Antibody Fv variants against peptide methionine sulfoxide reductase MsrB

Target MsrB (residues unprefixed): MSSDDLKRRLDPIQYAVTQEAATEPPFSGRYWNHVEPGKYRCVCCGVTLFDSSAKFDAGCGWPSYWEPVDAFCVERRTDTSHGMVRVEVRCHQCLAHLGHVFDDGPLPTGERYCINSAALDFNPDPS

Starting Fv (heavy chain H: and light chain L:, each numbered sequentially): VH: QVQLVQSGAEVKKPGASVKVSCKGSGYTSTLALIHWVRQAPGQRLEWIGEILIIIAQPYYNQKFKGRVTLTVDISASTAYMELSSLRSEDTAVYYCARIEFLDPGDGLEEVWGQGTLVTVSS VL: DVVMTQSPLSLPVTPGEPASISCRSSQSLGSSGGGALLNWYLQKPGQSPQLLIYGVSNRYSGVPDRFSGSGSGTDFTLKISRVEAEDVGVYYCMQYTKGSATFGQGTKVEIK

Computed backbone of the complex, before any changes:
């Protein structure tokens, strides 16, 4: 998908997050306190990344997950920007920036995927 | 090395307006907030408002709503605060601060301008 | 409107001694639906404010480890384990929510 196609389809915050690796302000996104059952898809390419069953309240103002739906739907890479060592999480299919993963999460994985709402599009489960 | 440089001191009469500028350098992201804060002599810090640079969306302290306007010029990397209908009580040092969030629990970058003294006297 | 109340407002200290500053909010802060951050700032004489602690307990980059923050709900504390001469100034707590922020009155820390 071209840069121009994404600019037409994405709002400025979605584009800055997914394409420029920016971070939305805390508590500003659609999903930090969202609790409905369903799937969170990549806003850029539509692949399913996270399930509501792995979502938890980290108390931090961004949506948080202890695991993706499949270890291969995300790409993890070392990020040394800003004088820190972090692990960036990207959509495996389209390489959109999603956020970072940390080792301070809850069981069962002990991991916290800290994800920008602007990188996600929620689809509720069928009832 | 993010830096914010504010415009110089101003002396105004009651009823006038003032526009303080806050020019940034050393950063690449526009997904950041500019906060405006003032401090009257001997008083606490007082939040005026904020603006989300990328969409120029301002939010104001209710105390100043109707008198304050926050704007940005993205191409010039400059934020502005305009305060109208000035009174002697508006005499203060006015600060801008840029906040860029990096992730929860992982940090942020916060830089303050040097301050701009605005004096309102007849 | 969230009101932030600091105590004490004046804190004379002897270098090498601990110091503690309290900040109380008029409303509960944090994850129980509040959506707020609690920060601490130091304003040294003649300078702009500088961030010390963000999100209750996280030290900002370059801040010495003698500074620590704690608290929850409505009650928050900044501690300095051993005060140094460079720590003098006015300390402010601040709460932030999307589109709103409030400072406490400030606590002036000075050498006795």
């Amino acid at each position: 998908m071209s840069s121009d196609d994404l600019k037409r389809r994405l709002d400025p915050i979605q584009y800055a997050v997914t394409q420029e690796a920016a971070t939305e302000p805390p508590f500003s996104g659609r999903y930090w306190n969202h609790v409905e059952p369903g799937k969170y898809r990549c806003v850029c390419c539509g692949v399913t990344l996270f399930d509501s069953s792995a979502k938890f309240d980290a108390g931090c103002g961004w949506p948080s997950y202890w695991e993706p739906v499949d270890a291969f739907c995300v790409e993890r890479r070392t990020d040394t920007s800003h004088g820190m060592v972090r692990v960036e999480v990207r959509c495996h299919q389209c390489l959109a920036h999603l956020g970072h993963v940390f080792d301070d999460g809850p069981l069962p994985t002990g991991e916290r995927y800290c994800i920008n709402s602007a990188a996600l599009d929620f689809n509720p489960d069928p009832s | 090395q993010v830096q914010l440089v504010q415009s110089g001191a101003e002396v105004k009469k009651p009823g006038a307006s003032v526009k303080v500028s806050c020019k940034g350098s050393g950063y690449t992201s526009t997904l950041a907030l500019i906060h405006w804060v003032r401090q009257a002599p001997g008083q606490r810090l007082e939040w005026i408002g904020e603006i989300l640079i990328i969409i120029a969306q301002p939010y104001y302290n209710q105390k100043f709503k109707g008198r304050v306007t926050l704007t940005v010029d993205i191409s010039a990397s400059t934020a502005y605060m305009e305060l109208s209908s000035l009174r002697s009580e508006d005499t203060a040092v006015y600060y801008c601060a840029r906040i860029e969030f990096l992730d929860p629990g992982d940090g942020l970058e916060e830089v303050w301008g040097q301050g701009t003294l605005v004096t309102v006297s007849s | 409107d969230v009101v932030m109340t600091q105590s004490p407002l004046s804190l004379p200290v002897t270098p090498g001694e601990p110091a503690s500053i309290s900040c109380r909010s008029s409303q509960s802060l944090g994850s129980s639906g509040g959506g707020a951050l609690l920060n601490w700032y130091l304003q040294k004489p003649g300078q702009s404010p500088q961030l010390l602690i963000y999100g209750v307990s996280n030290r900002y980059s370059g801040v010495p480890d003698r500074f620590s923050g704690s608290g929850s709900g409505t009650d928050f504390t900044l501690k300095i384990s051993r005060v140094e001469a460079e720590d003098v100034g006015v300390y402010y707590c601040m709460q932030y929510t999307k589109g709103s922020a409030t400072f406490g009155q400030g606590t002036k820390v000075e050498i006795k």

All structures were computed, and each effect reflects a prediction model's assessment of the interface rather than a measurement.

1. H:p.Leu31Arg and H:p.Phe101Tyr changed the starting Fv, the first parent. H:Leu31 had rested against target Ile13, Ala22, Thr23 and Glu24, and H:Phe101 against Pro25, Pro26 and Trp62. Predicted affinity fell sharply, and the parent was kept. No reliable pose emerged. Arginine may have suited the partly nonpolar site poorly, but neither substitution was isolated.

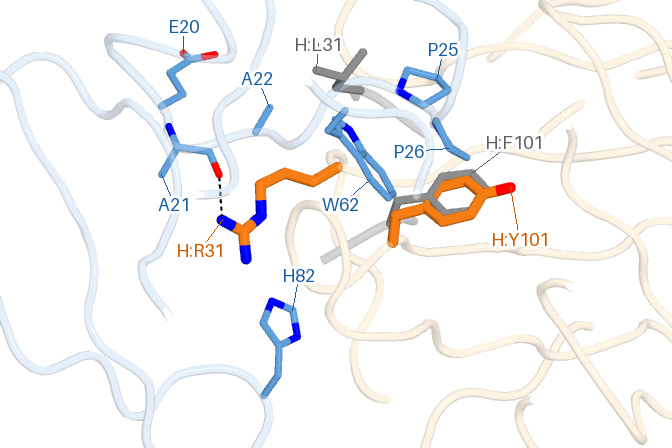
H:p.Leu31Arg and H:p.Phe101Tyr (old side chains gray, new orange) with target Ala22, Pro25 and Trp62 (blue). Dashes in these pictures mark polar contacts in a single prediction; the text goes by what most predictions agree on, which may be fewer bonds.

2. H:p.Leu31Lys, H:p.Asp103Asn and L:p.Ser31Asp replaced that same leucine, an aspartate salt-bridged to Arg86 and touching His100 and Phe102, and a serine against Gly59. The mutant was predicted to bind far worse and was dropped. Its placement was uncertain, though losing the charge facing Arg86 plausibly contributed.

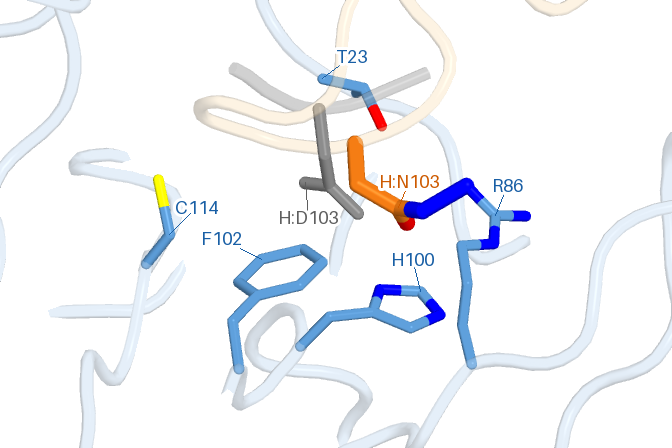
H:p.Asp103Asn with target Arg86, His100 and Phe102.

3. H:p.Pro104Lys removed a CDR-H3 proline nestled against Cys60, Trp62 and Cys114, and L:p.Ala36Gln an alanine grazing Phe27. The pair was predicted to diminish binding, so the parent stayed. Lysine lay against Arg86 and Phe102 instead, glutamine remained peripheral, and H:Leu102 lost its backbone hydrogen bond to Thr23. Compact proline probably fitted the nonpolar pocket better.

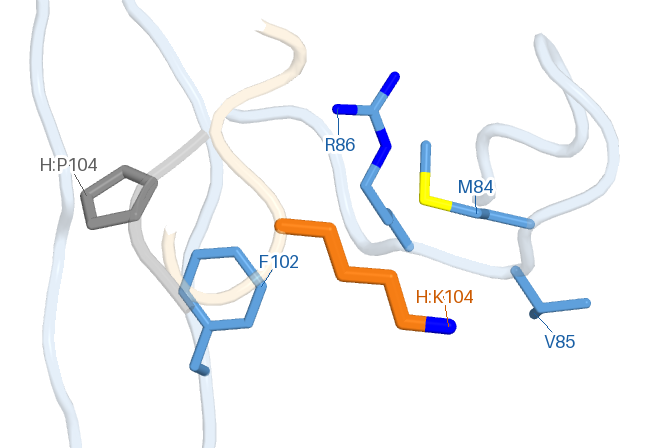
H:p.Pro104Lys with target Arg86 and Phe102, the parent overlaid on the mutant's pose.

4. H:p.Leu31Phe, H:p.Phe101Thr and H:p.Asp103Asn altered residues contacting the Ile13 patch, Trp62 and Arg86, respectively. Together they were predicted to destabilize the complex severely and were discarded. Without a dependable pose, the lost ring at H:101 and lost charge at H:103 were only possible causes.

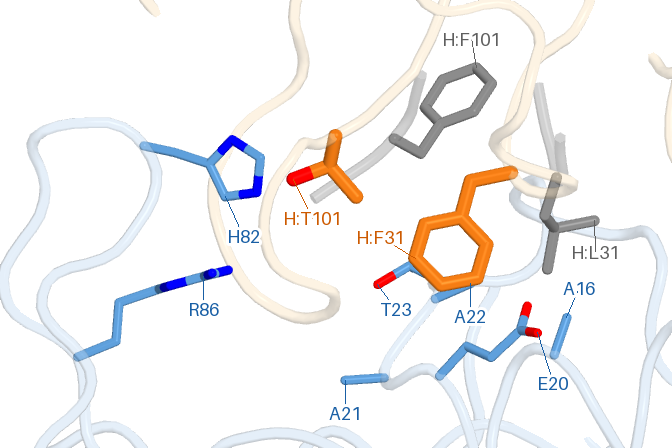
H:p.Leu31Phe and H:p.Phe101Thr, overlaid on the parent's pose, with target Ala22, Thr23 and His82.

5. H:p.Ile55Phe, L:p.Gly35Asn and L:p.Leu37Trp replaced an isoleucine on Pro12, a glycine skimming Phe27 and Trp32, and a leucine on Phe27. Predicted affinity fell steeply, leaving the parent in place. Phenylalanine added Ile13, asparagine met Trp32, and tryptophan touched Pro26, Phe27 and Trp62 while hydrogen-bonding to the Cys60 backbone. H:Glu109 lost its hydrogen bond to His82. The added bulk may have shifted the fit, but the contacts offered no clear explanation.

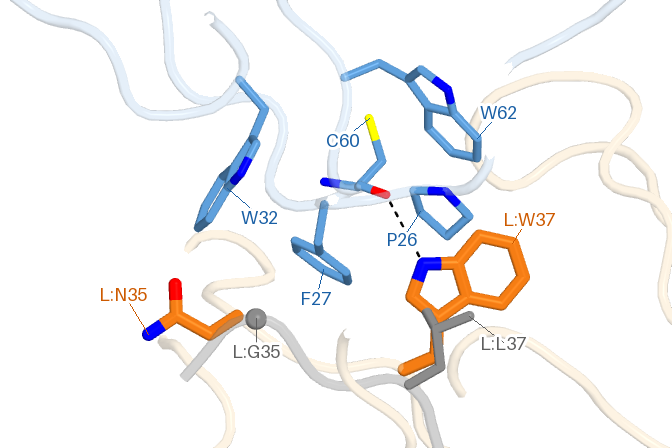
L:p.Leu37Trp and L:p.Gly35Asn with target Phe27, Trp32, Cys60 and Trp62.

6. H:p.Leu31Trp, H:p.Pro104Ile and L:p.Lys98Ser changed the leucine by Ile13, the proline by Trp62 and a lysine against Ser28. The set was predicted to be very harmful and was not kept. The model found no convincing arrangement, perhaps because the larger heavy-chain residues crowded their sites.

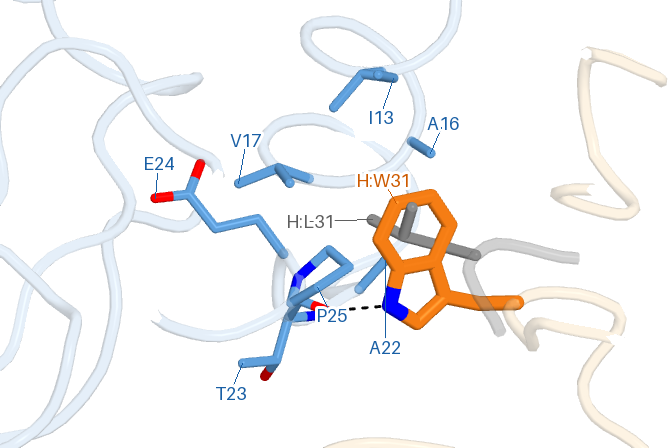
H:p.Leu31Trp with target Ile13, Ala16, Ala22 and Thr23.

7. H:p.Ile54Phe, H:p.Leu102Glu and L:p.Ser31Phe came together. H:Ile54 had touched Pro12, and L:Ser31 Gly59. H:Leu102 had lain on His82 and Met84, with backbone hydrogen bonds to Thr23 and Arg86. This mutant was predicted to bind much worse and was set aside. Both phenylalanines gained contacts, while glutamate hydrogen-bonded to His82 but lost Met84 and Arg86, and the H:Glu109 bond to His82 disappeared. A charge beside nonpolar Met84 may have been costly.

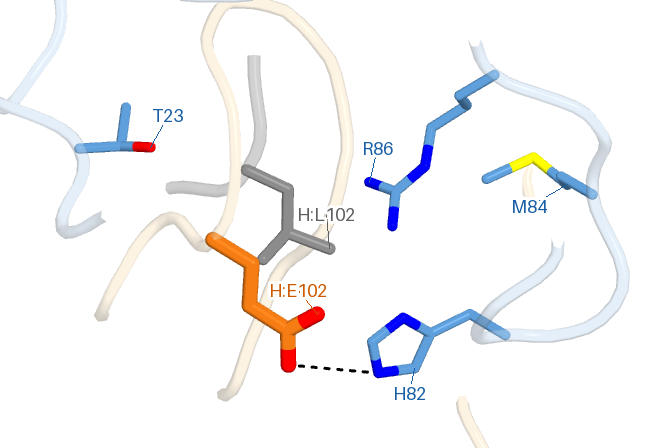
H:p.Leu102Glu with target Thr23, His82, Met84 and Arg86.

8. H:p.Phe101Leu, H:p.Leu102Phe and H:p.Asp106Gln replaced the ring on Pro25, Pro26 and Trp62, the leucine on His82 and Met84, and an aspartate on Phe102. They were predicted to diminish binding greatly, and the parent stood. H:Leu101 lost Pro25, H:Phe102 retained only His82, and glutamine made glancing contacts. The H:Asp103 salt bridge also broke, suggesting that CDR-H3 had slipped.

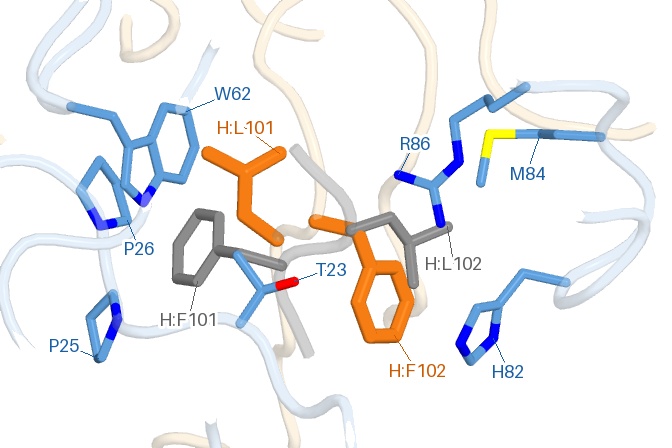
H:p.Leu102Phe and H:p.Phe101Leu with target Pro25, Trp62, His82 and Met84.

9. H:p.Glu100His changed a glutamate just reaching His82, and H:p.Phe101Leu again removed the ring beside Trp62. A large fall in predicted affinity ruled the mutant out. No trustworthy pose was available, but another loss with leucine at H:101 suggested a preference for aromatic residues there.

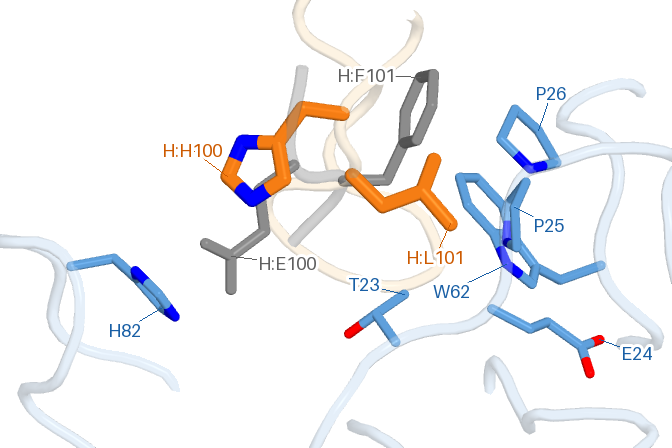
H:p.Phe101Leu and H:p.Glu100His with target Pro25, Trp62 and His82.

10. L:p.Lys98Phe alone replaced the CDR-L3 lysine against Ser28. It was predicted to boost binding, and the mutant became the parent. The ring kept Ser28 and added Pro25 and Phe27. The benefit could have come from nonpolar packing, removal of the positive charge, or both.

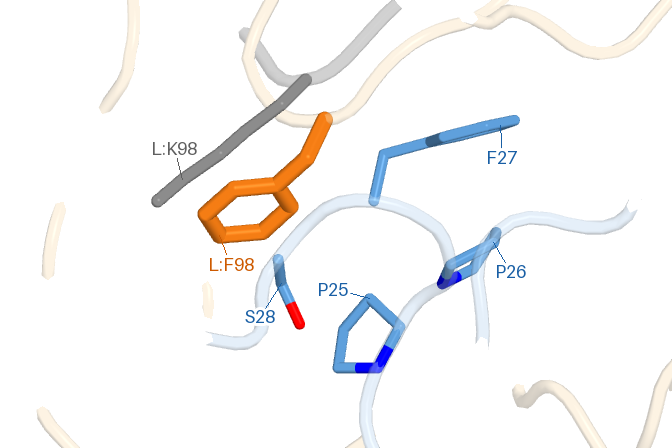
L:p.Lys98Phe with target Pro25, Phe27 and Ser28.

11. H:p.Leu31Gln and H:p.Asp103Thr were made in this parent, where leucine touched Ile13, Ala16, Ala22 and Thr23, and aspartate bonded to Arg86 and His100. The pair was predicted to be strongly destabilizing and was dropped. Glutamine kept only Ala22, and threonine only a hydrogen bond to Arg86. Reduced hydrophobic contact and the missing salt bridge were both likely contributors.

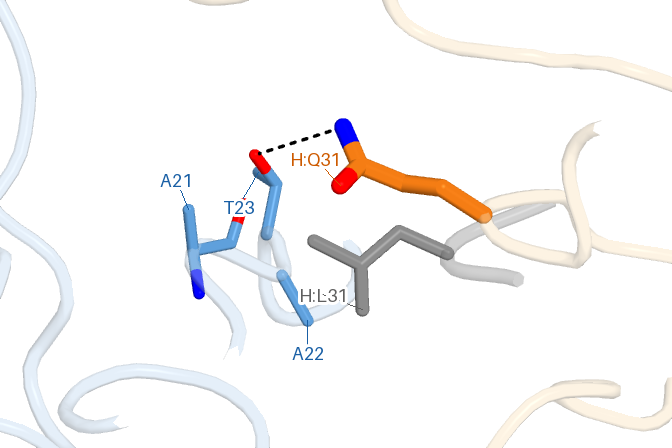
H:p.Leu31Gln with target Ala21, Ala22 and Thr23, the parent overlaid on the mutant's pose.

12. H:p.Phe101Tyr and H:p.Asp106Gly changed the ring on Pro25, Pro26 and Trp62 and an aspartate against Arg86 and Phe102. Predicted affinity rose, and both were carried forward. Tyrosine added Thr23, while glycine merely brushed Trp62. H:Pro104 gained Gly99 and Ile115, and H:Asp103 traded its His100 hydrogen bond for a backbone one to Thr23. The loop seemingly settled deeper, through either substitution or both.

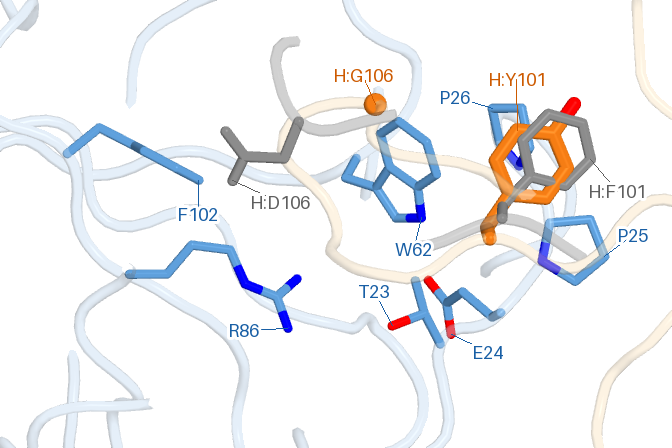
H:p.Phe101Tyr and H:p.Asp106Gly with target Thr23, Trp62, Arg86 and Phe102.

13. H:p.Pro58Ala, H:p.Tyr101Trp and H:p.Gly107Asn followed. Of the old residues, only tyrosine had held steady contacts, with Thr23, Pro25, Pro26 and Trp62. The trio was predicted to stabilize the complex and entered the parent. Tryptophan kept those partners, asparagine reached Met84, and alanine made no lasting contact. A broader ring or the Met84 contact might have helped, though neither was tested alone.

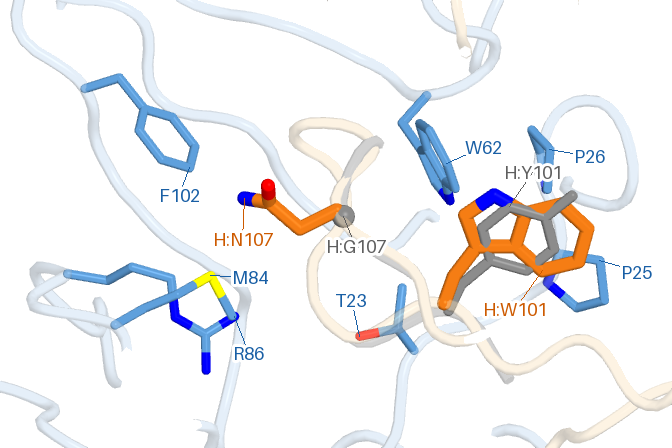
H:p.Tyr101Trp and H:p.Gly107Asn with target Pro25, Trp62 and Met84.

14. H:p.Leu33His, L:p.Gly35Gln and L:p.Phe98Glu replaced a leucine on Pro25, the glycine near Phe27 and Trp32, and the ring on Pro25, Phe27 and Ser28. Predicted affinity was essentially unchanged, so the parent remained. Histidine kept Pro25, glutamine met Trp32, and glutamate disengaged. L:Leu37 lost Pro26 and Phe27, and L:Ser31 its hydrogen bond to Asp57, while H:Ile54 gained Ile13. The contacts did not readily explain this tolerance.

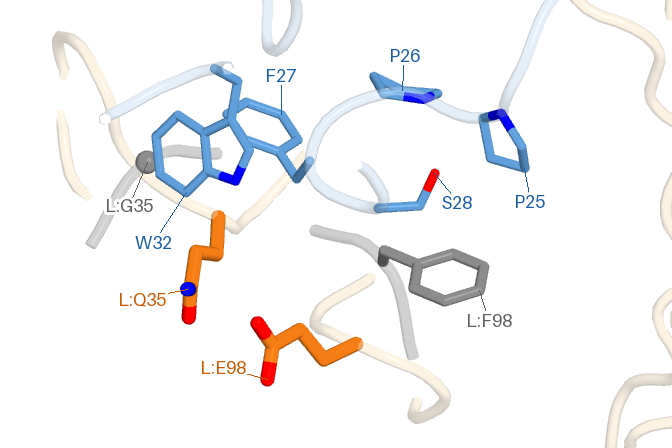
L:p.Phe98Glu and L:p.Gly35Gln with target Pro25, Phe27, Ser28 and Trp32.

15. H:p.Trp101Tyr, H:p.Glu109Ser and L:p.Phe98Trp changed the ring beside Trp62, a glutamate now only grazing His82, and the ring beside Phe27. They were predicted to be harmless but no improvement, and were not adopted. Tyrosine lost Pro25, serine had no stable partner, and L:Trp98 preserved its predecessor's contacts. These aromatic exchanges appeared conservative.

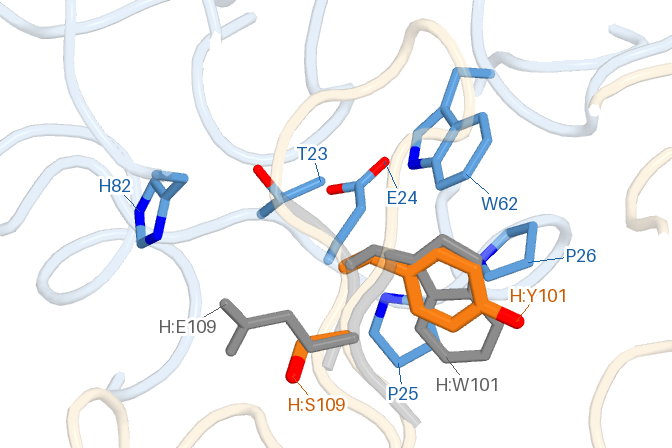
H:p.Trp101Tyr and H:p.Glu109Ser with target Pro25, Trp62 and His82.

Mutant 13 was the best overall and was predicted to bind far better than the start. It carried H:p.Pro58Ala, H:p.Phe101Trp, H:p.Asp106Gly, H:p.Gly107Asn and L:p.Lys98Phe.

Final Fv: VH: QVQLVQSGAEVKKPGASVKVSCKGSGYTSTLALIHWVRQAPGQRLEWIGEILIIIAQAYYNQKFKGRVTLTVDISASTAYMELSSLRSEDTAVYYCARIEWLDPGGNLEEVWGQGTLVTVSS VL: DVVMTQSPLSLPVTPGEPASISCRSSQSLGSSGGGALLNWYLQKPGQSPQLLIYGVSNRYSGVPDRFSGSGSGTDFTLKISRVEAEDVGVYYCMQYTFGSATFGQGTKVEIK

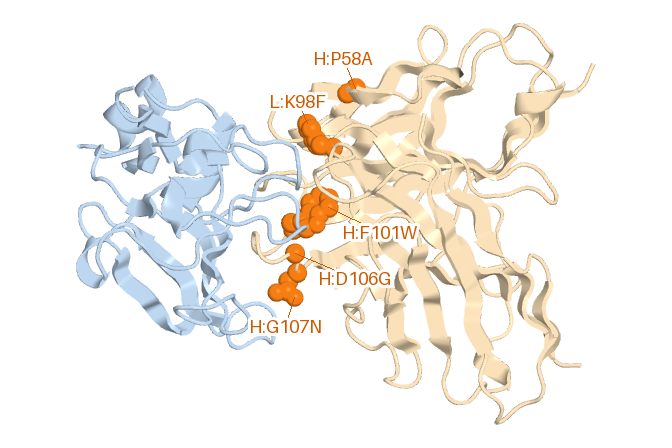
The final complex, with the target pale blue, the binder pale orange and side chains differing from the start as orange spheres.

Against MsrB, the predictions favored an interface centered on CDR-H3: an aromatic H:101 over Pro25, Pro26 and Trp62, leucine at H:102 against His82 and Met84, aspartate at H:103 for Arg86, and proline at H:104 beside Trp62 and Cys114. H:Gly106 and H:Asn107 accompanied gains. Outside that loop, they favored a medium-sized hydrophobic residue, leucine, at H:31 by Ile13 and Ala22. Phenylalanine was preferred to lysine at L:98, although tryptophan and glutamate were tolerated in combinations.

The predictions argued against charged, polar or bulky residues at H:31, a nonaromatic H:101, neutralizing H:103, and replacing H:Leu102 or H:Pro104. Extra contacts from larger side chains did not ensure a gain. Every loss involved several substitutions, so these cautions remained inferences for any single position.